The target is dihydrofolate reductase, the enzyme that reduces dihydrofolate to tetrahydrofolate. The site in question is a short stretch of helix and the loops around it, where hydrophobic side chains sit among lysines and arginines.

The target sequence is: MMLALITGYDDNRLIGNGIELPWKIADDLKNFRQITSGTTVIMGYTTFQSIGKPLPNRNNIVLYNGDLQIEGAYVCHSIPEAIEKAKEFKKDIFVMGGASIYRQFLPLVDKLYISHIHGKFIGDIYFPEYDTNEWIEEHRKKFPEFDFVIYKRKHPLHK

The starting design, a 76-residue minibinder, is: MKLTKKEEKEAIKEFLEEFYEKYEKLKKKGDEDAEDDAFDEVLDEMDLSEELKVKLLFLGLMTGPLKFYEEYKKEQ

The predicted pose of the binder on its target:
Amino acid sequence: MMLALITGYDDNRLIGNGIELPWKIADDLKNFRQITSGTTVIMGYTTFQSIGKPLPNRNNIVLYNGDLQIEGAYVCHSIPEAIEKAKEFKKDIFVMGGASIYRQFLPLVDKLYISHIHGKFIGDIYFPEYDTNEWIEEHRKKFPEFDFVIYKRKHPLHK
Amino acid sequence: MKLTKKEEKEAIKEFLEEFYEKYEKLKKKGDEDAEDDAFDEVLDEMDLSEELKVKLLFLGLMTGPLKFYEEYKKEQ
């Protein structure tokens, strides 16, 4: 059972423009679906709002600090609660944003699944800074508009 | 190439019919991921604009490819 981040960012680590992605790339959406289908996804409430509903064929966990029920999703109020709930499904776990959620999970994840979007786009939401020397490239696949890369930690976390 | 609303609707209909045909074929071959594989294969095979591909992928992601097809069939 693996805990990972999945994200896409441009040359300046841009991940968003408000609640929207700055780019529209079909191969990136296809890649995301193929990787996360049949798994568990964890997202912040803002990311959930931008999607509009739970993603089919996945266990959906939404982090939110209020009394809310979402049909088709599990609402959790803290990161430890979300991880504990995710572990019940015994599937790989993908954290899919937003920026605050990425920042909080970054010290906890085993792998980074990153679409390195070619170019510089306009927006205002960025992936958190992190020490790239802590991460080793495990897999890379090239697409016209991005390179998809899986990174693992140099020194596995104590679990 | 920009499509009218009518042309877009017809392209989506054609895509979904091709998707379902491919899906049944892959399912018969024992493809455990036939739903997604068929969607992706038809998306790659049809001559669609990038804009329409993104729209189809987003709708398929939100609804699920088979459910998307089923909703289309109810409207026919």
């Amino acid at each position: 059972m693996m805990l990972a981040l999945i994200t896409g960012y441009d040359d300046n680590r841009l991940i968003g423009n408000g609640i929207e992605l700055p780019w529209k790339i079909a191969d990136d959406l296809k890649n995301f679906r193929q990787i996360t289908s049949g798994t568990t996804v964890i997202m912040g409430y803002t990311t959930f709002q931008s999607i509009g509903k739970p993603l089919p064929n996945r266990n959906n966990i939404v982090l939110y600090n209020g009394d809310l029920q979402i049909e088709g999703a599990y609402v959790c109020h803290s990161i430890p609660e979300a991880i504990e709930k995710a572990k019940e499904f015994k599937k790989d776990i993908f954290v899919m944003g937003g920026a605050s959620i990425y920042r909080q999970f970054l010290p906890l994840v085993d792998k980074l699944y990153i679409s390195h979007i070619h170019g510089k786009f306009i927006g205002d939401i960025y992936f958190p800074e992190y020490d790239t020397n802590e991460w080793i490239e495990e897999h890379r696949k090239k697409f016209p508009e991005f390179d998809f890369v899986i990174y693992k930690r140099k020194h596995p976390l104590h679990k | 190439m920009k499509l009218t609303k009518k042309e877009e609707k017809e392209a989506i209909k054609e895509f979904l019919e091709e998707f379902y045909e491919k899906y049944e074929k892959l399912k018969k071959k024992g493809d455990e991921d036939a739903e997604d594989d068929a969607f992706d294969e038809v998306l790659d095979e049809m001559d669609l604009s990038e804009e329409l591909k993104v729209k189809l992928l987003f709708l398929g992601l939100m609804t699920g490819p088979l459910k998307f097809y089923e909703e289309y069939k109810k409207e026919q």

All the structures and binding effects described here come from computation, and none has been measured. The starting design has no reliably predicted position on the target. Each trial makes one change to the working design, meaning the best one so far, and is compared with it.

What does D36E do in the binder's second helix? It is predicted to leave binding about the same. Glutamate keeps aspartate's negative charge and adds one carbon of reach, but neither version settles into a convincing pose, so there are no contacts to compare. The starting sequence remains the working design.

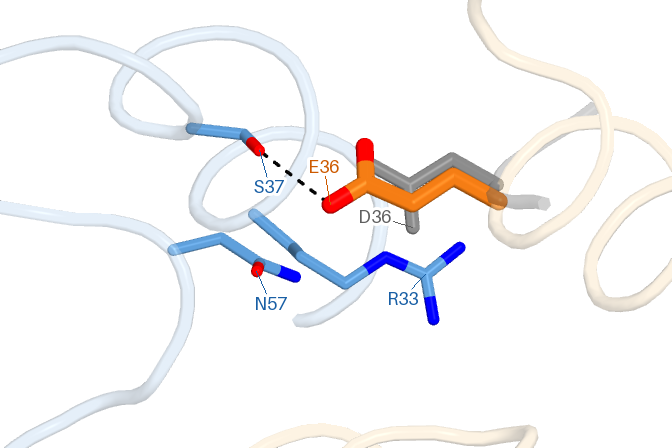
Close-up of D36E near target residues R33, S37 and N57, with the old side chain in gray, the new one in orange and the target's residues in blue. Here and below, any dashes link polar atoms that lie close in one sampled model; only those that persist from model to model count as bonds in the text.

How does the design respond to P65Q, in the fourth helix? This change is predicted to improve binding greatly. The binder now takes up a definite pose, with its second and third helices against the target, yet Q65 itself only grazes the target's R33. So light a touch hardly explains the gain. Proline restricts the backbone and cannot donate a helical hydrogen bond, so replacing it may let the binder adopt a shape that fits. P65Q joins the working design.

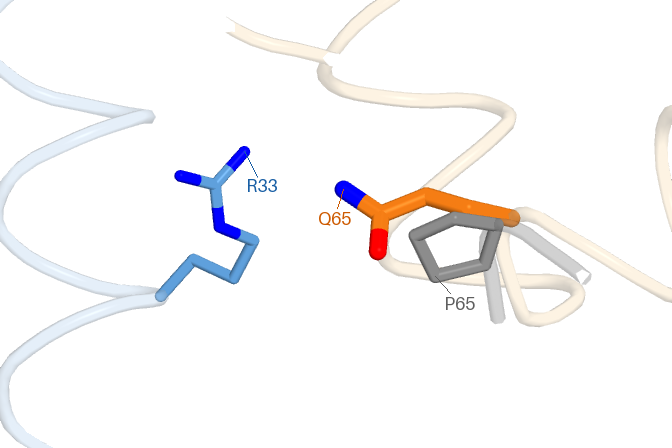
Close-up of P65Q with target residue R33.

What about Q65H at the same position? It is predicted to impair binding. Histidine rests its ring against the target's R33, which glutamine only brushes, so the contacts don't account for the loss. More contact is not automatically better, and being free of proline is evidently not all that matters here. Glutamine stays.

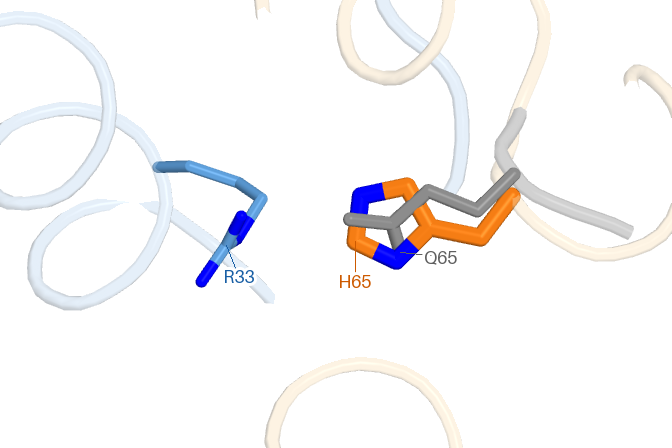
Close-up of Q65H with target residue R33.

Further along the fourth helix, what comes of Y72V? Predicted binding hardly moves. Neither the large aromatic tyrosine nor the small branched valine makes lasting contact with the target, which probably explains the indifference. The working design keeps Y72.

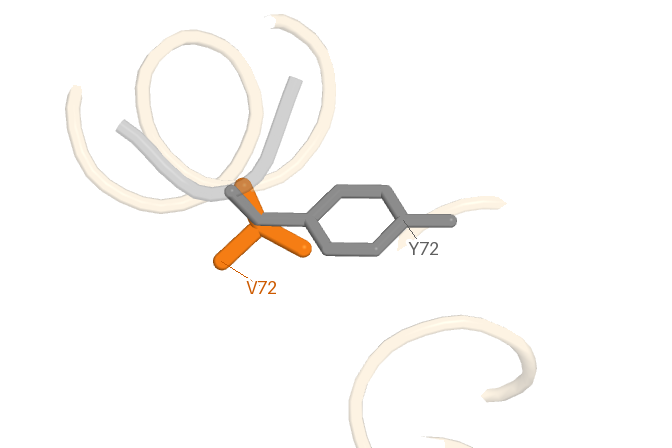
Close-up of Y72V, with no target residue near enough to be drawn.

What happens with L61G, in the third helix? The change is predicted to impair binding severely. The binder's L61 packs against the target's F32, R33 and L55, a patch made of an aromatic ring, a leucine and an arginine with a long carbon stalk. Glycine has no side chain to cover it and only skims L55 and P56. The binder's K53 picks up a contact with the target's A26, but that does not make up the difference. Lost hydrophobic packing is the likely cause, perhaps compounded by glycine's tendency to loosen helices. L61 is retained.

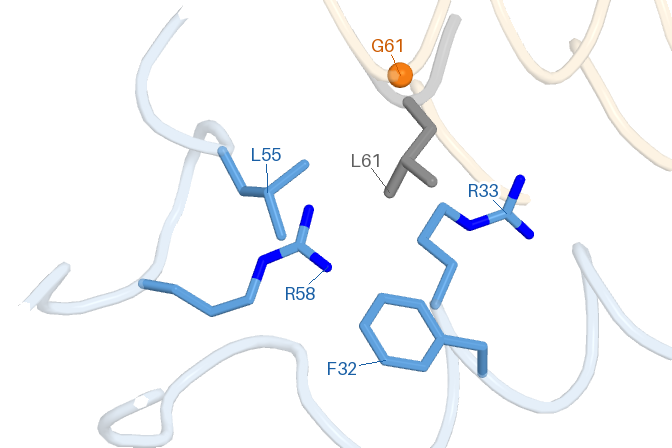
Close-up of L61G with target residues F32, R33, L55 and R58.

One turn earlier on that helix, how does L57F fare? Here the prediction is that binding is badly impaired. Leucine nestles against the target's A26, L29 and K30. Phenylalanine holds on to L29 and K30 but trades A26 for R33, while the binder's D40 gains a salt bridge to K30. Both side chains are hydrophobic, so shape is the more plausible problem: a broad, rigid ring may not sit where leucine does. The change is dropped.

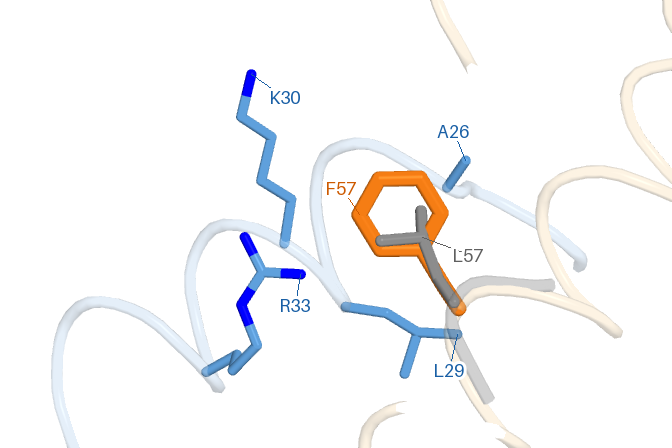
Close-up of L57F with target residues A26, L29, K30 and R33.

Back on the second helix, what is the effect of D40E? It is predicted to impair binding sharply. The binder's D40 lies against the target's K30 and forms a salt bridge with R33, whereas the glutamate variant has no dependable pose at all. The charge is unchanged, which suggests that the shorter side chain matters for placing it correctly. D40 stays.

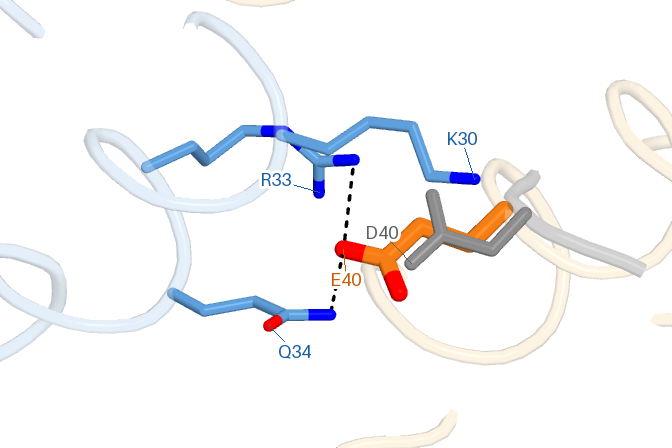
Close-up of D40E with target residues K30, R33 and Q34.

Where does L57N leave the design? Asparagine is predicted to impair binding, though less than phenylalanine does. It still packs on the target's L29 and K30 and adds a hydrogen bond to R33, but it loses leucine's contact with A26.

The rest of the interface shifts too. The binder's D36 gains a hydrogen bond to the target's S37, and its F39 and D40 come to rest on R33 and Q34 respectively. Meanwhile D36 stops packing on R33, and the binder's V54 leaves the target's L29. The new contacts seem a poor exchange for the original hydrophobic fit, and leucine is kept.

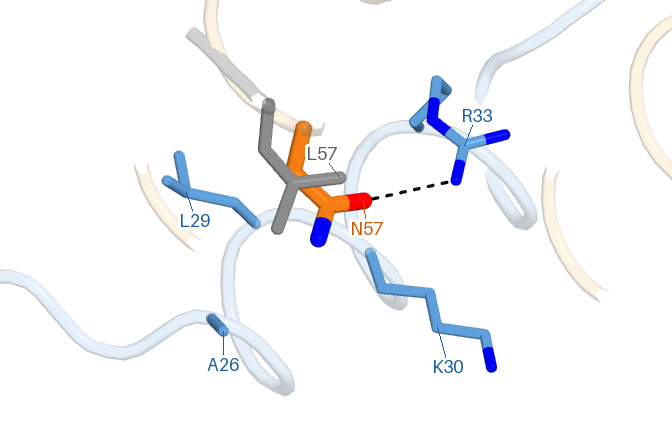
Close-up of L57N with target residues A26, L29, K30 and R33.

And L57R? It is predicted to impair binding heavily. Leucine's contacts with the target's A26, L29 and K30 give way to a design that can't be placed with any confidence. A long, positive side chain is probably ill suited to a nonpolar spot flanked by the target's K30 and R33. With an aromatic, a polar and a charged replacement all falling short, L57 remains.

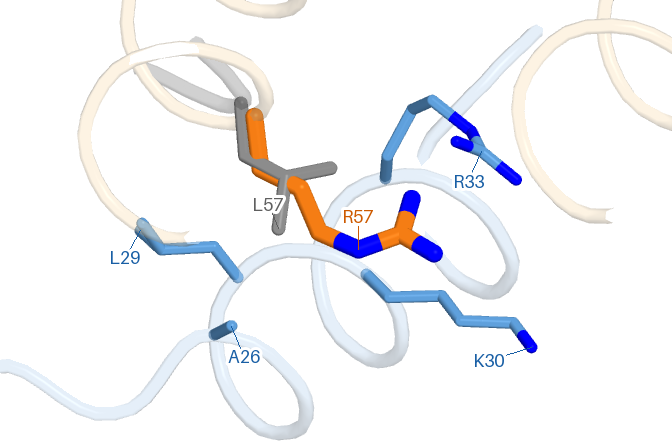
Close-up of L57R with target residues A26, L29, K30 and R33.

What does D36L bring to the second helix? The result is a large predicted impairment of binding. In the working design, D36 both packs on the target's R33 and forms a salt bridge with it. Leucine preserves the packing but has no charge to offer, which points to the salt bridge as the valuable part. The earlier D36E trial kept the charge, but it was made without a settled pose and says little about this pairing. Aspartate stays.

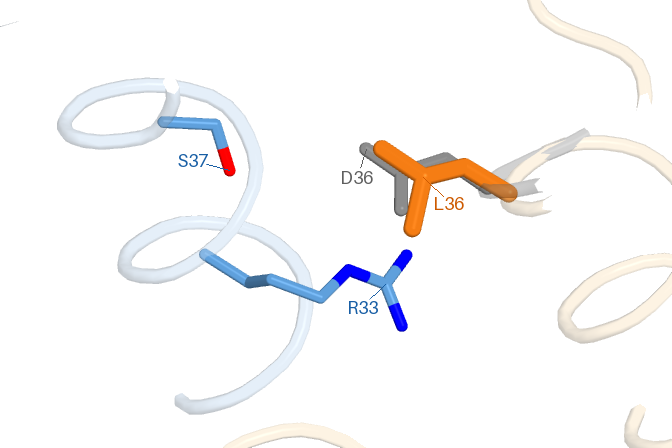
Close-up of D36L with target residues R33 and S37.

How does V54R play out in the third helix? This substitution is predicted to impair binding. The binder's V54 tucks against the target's K24, I25, A26 and L29. Arginine keeps the first three but loses L29, and the binder's E50 loses its hydrogen bond to the backbone of A26. A compact hydrophobic side chain appears to let this end of the helix sit snugly, so V54 is retained.

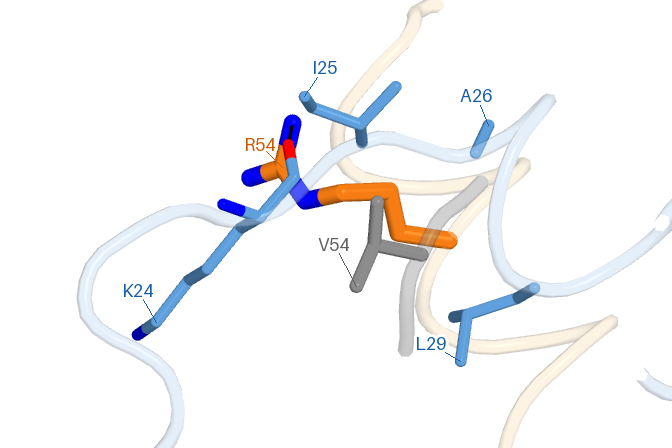
Close-up of V54R with target residues K24, I25, A26 and L29.

What follows from M62V, toward the far end of the same helix? It is predicted to improve binding. Methionine packs on the target's I51, while valine packs on the target's K53 instead, and the binder's E51 gains a contact with the target's K24. Because that new contact is about three turns away, the shorter side chain may let the whole helix settle a little differently. M62V is carried forward alongside P65Q.

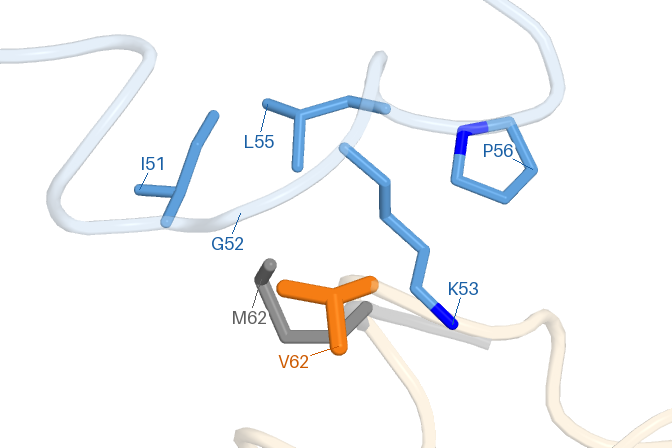
Close-up of M62V with target residues I51, G52, K53, L55 and P56.

Next door, what does L61I do? Binding is predicted to be essentially unchanged. Leucine contacts the target's F32, R33 and L55, and isoleucine contacts L29 and R33. Set beside the glycine result, this suggests that the position needs hydrophobic bulk but is flexible about exactly where it lands. With nothing gained, the working design keeps leucine.

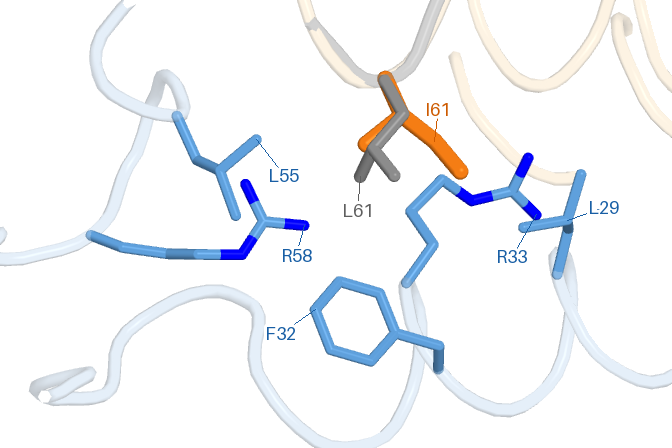
Close-up of L61I with target residues L29, F32, R33, L55 and R58.

In a loop of the binder, what is the result of D33N? It makes no real difference to predicted binding. Neither residue stays in touch with the target. Unlike the nearby D36, this aspartate has no steady partner across the interface, which may be why its charge is dispensable. The change is not adopted.

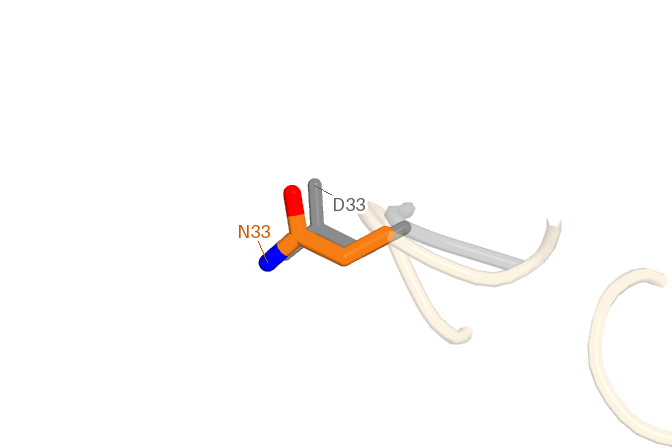
Close-up of D33N, with no target residue near enough to be drawn.

How does the binder's third helix take K53D? The change is predicted to impair binding drastically. The binder's K53 packs against the target's A26, and with aspartate there the design no longer finds a trustworthy pose. Aspartate lacks lysine's long carbon chain, reverses the charge in an already acidic binder and is less comfortable in a helix. Any of these could contribute, and this trial cannot separate them. Lysine stays.

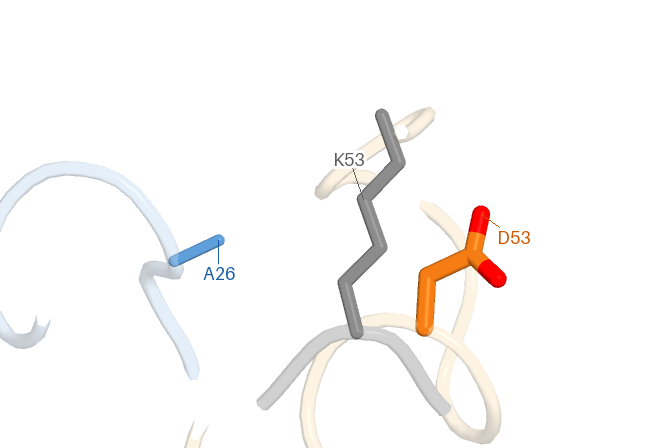
Close-up of K53D with target residue A26, the variant laid onto the earlier design's pose.

What about E50R, near the start of that helix? Predicted binding stays about level. The binder's E50 makes a hydrogen bond to the backbone of the target's A26, but sits close to the like-charged E145. Arginine forms a salt bridge with E145, packs on the target's K24 and hydrogen-bonds to the K24 backbone instead. Those contacts look more favorable, so they leave the flat result unexplained. E50 is kept.

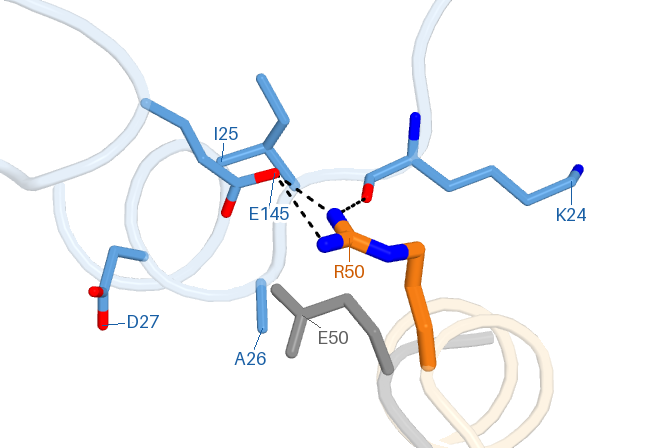
Close-up of E50R with target residues K24, I25, A26, D27 and E145.

The best design overall is M62V/P65Q. It has a confidently modelled interface and is predicted to bind far better than the starting design.

Its sequence is: MKLTKKEEKEAIKEFLEEFYEKYEKLKKKGDEDAEDDAFDEVLDEMDLSEELKVKLLFLGLVTGQLKFYEEYKKEQ

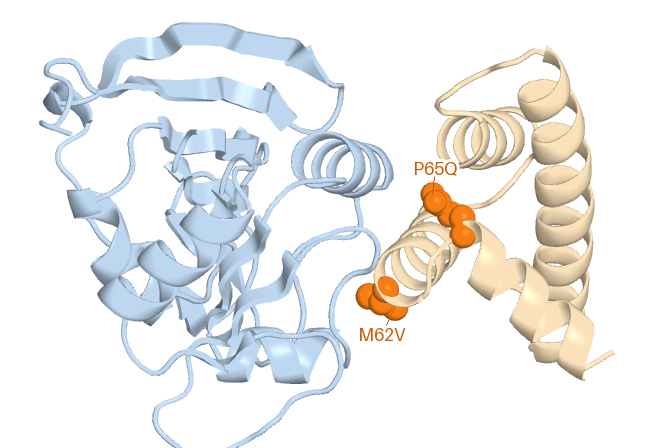
The whole final complex, with the target in pale blue, the binder in pale orange and the side chains that differ from the start as orange spheres.

For this target, the predictions favor a helix with an aliphatic face, backed by a neighboring row of acids. On the binder's third helix, that means a compact V54 against the target's K24, I25, A26 and L29, leucine at 57 against A26, L29 and K30, and leucine or isoleucine at 61 near R33. Lysine at 53 covers the target's A26, and valine is preferred to methionine at 62. On the second helix, aspartates at 36 and 40 pair with the target's R33, while D44, which was never varied, pairs with K30. Glutamine does best of the residues tried at 65, despite hardly meeting the target.

The predictions argue against proline or histidine at 65, glycine at 61, arginine at 54 and aspartate at 53. They also disfavor a ring, an amide or a positive charge at 57, removing the charge at 36 and lengthening the acid at 40. The changes tried at 33, 50 and 72 matter little, and an extra salt bridge or hydrogen bond is no guarantee of better predicted binding.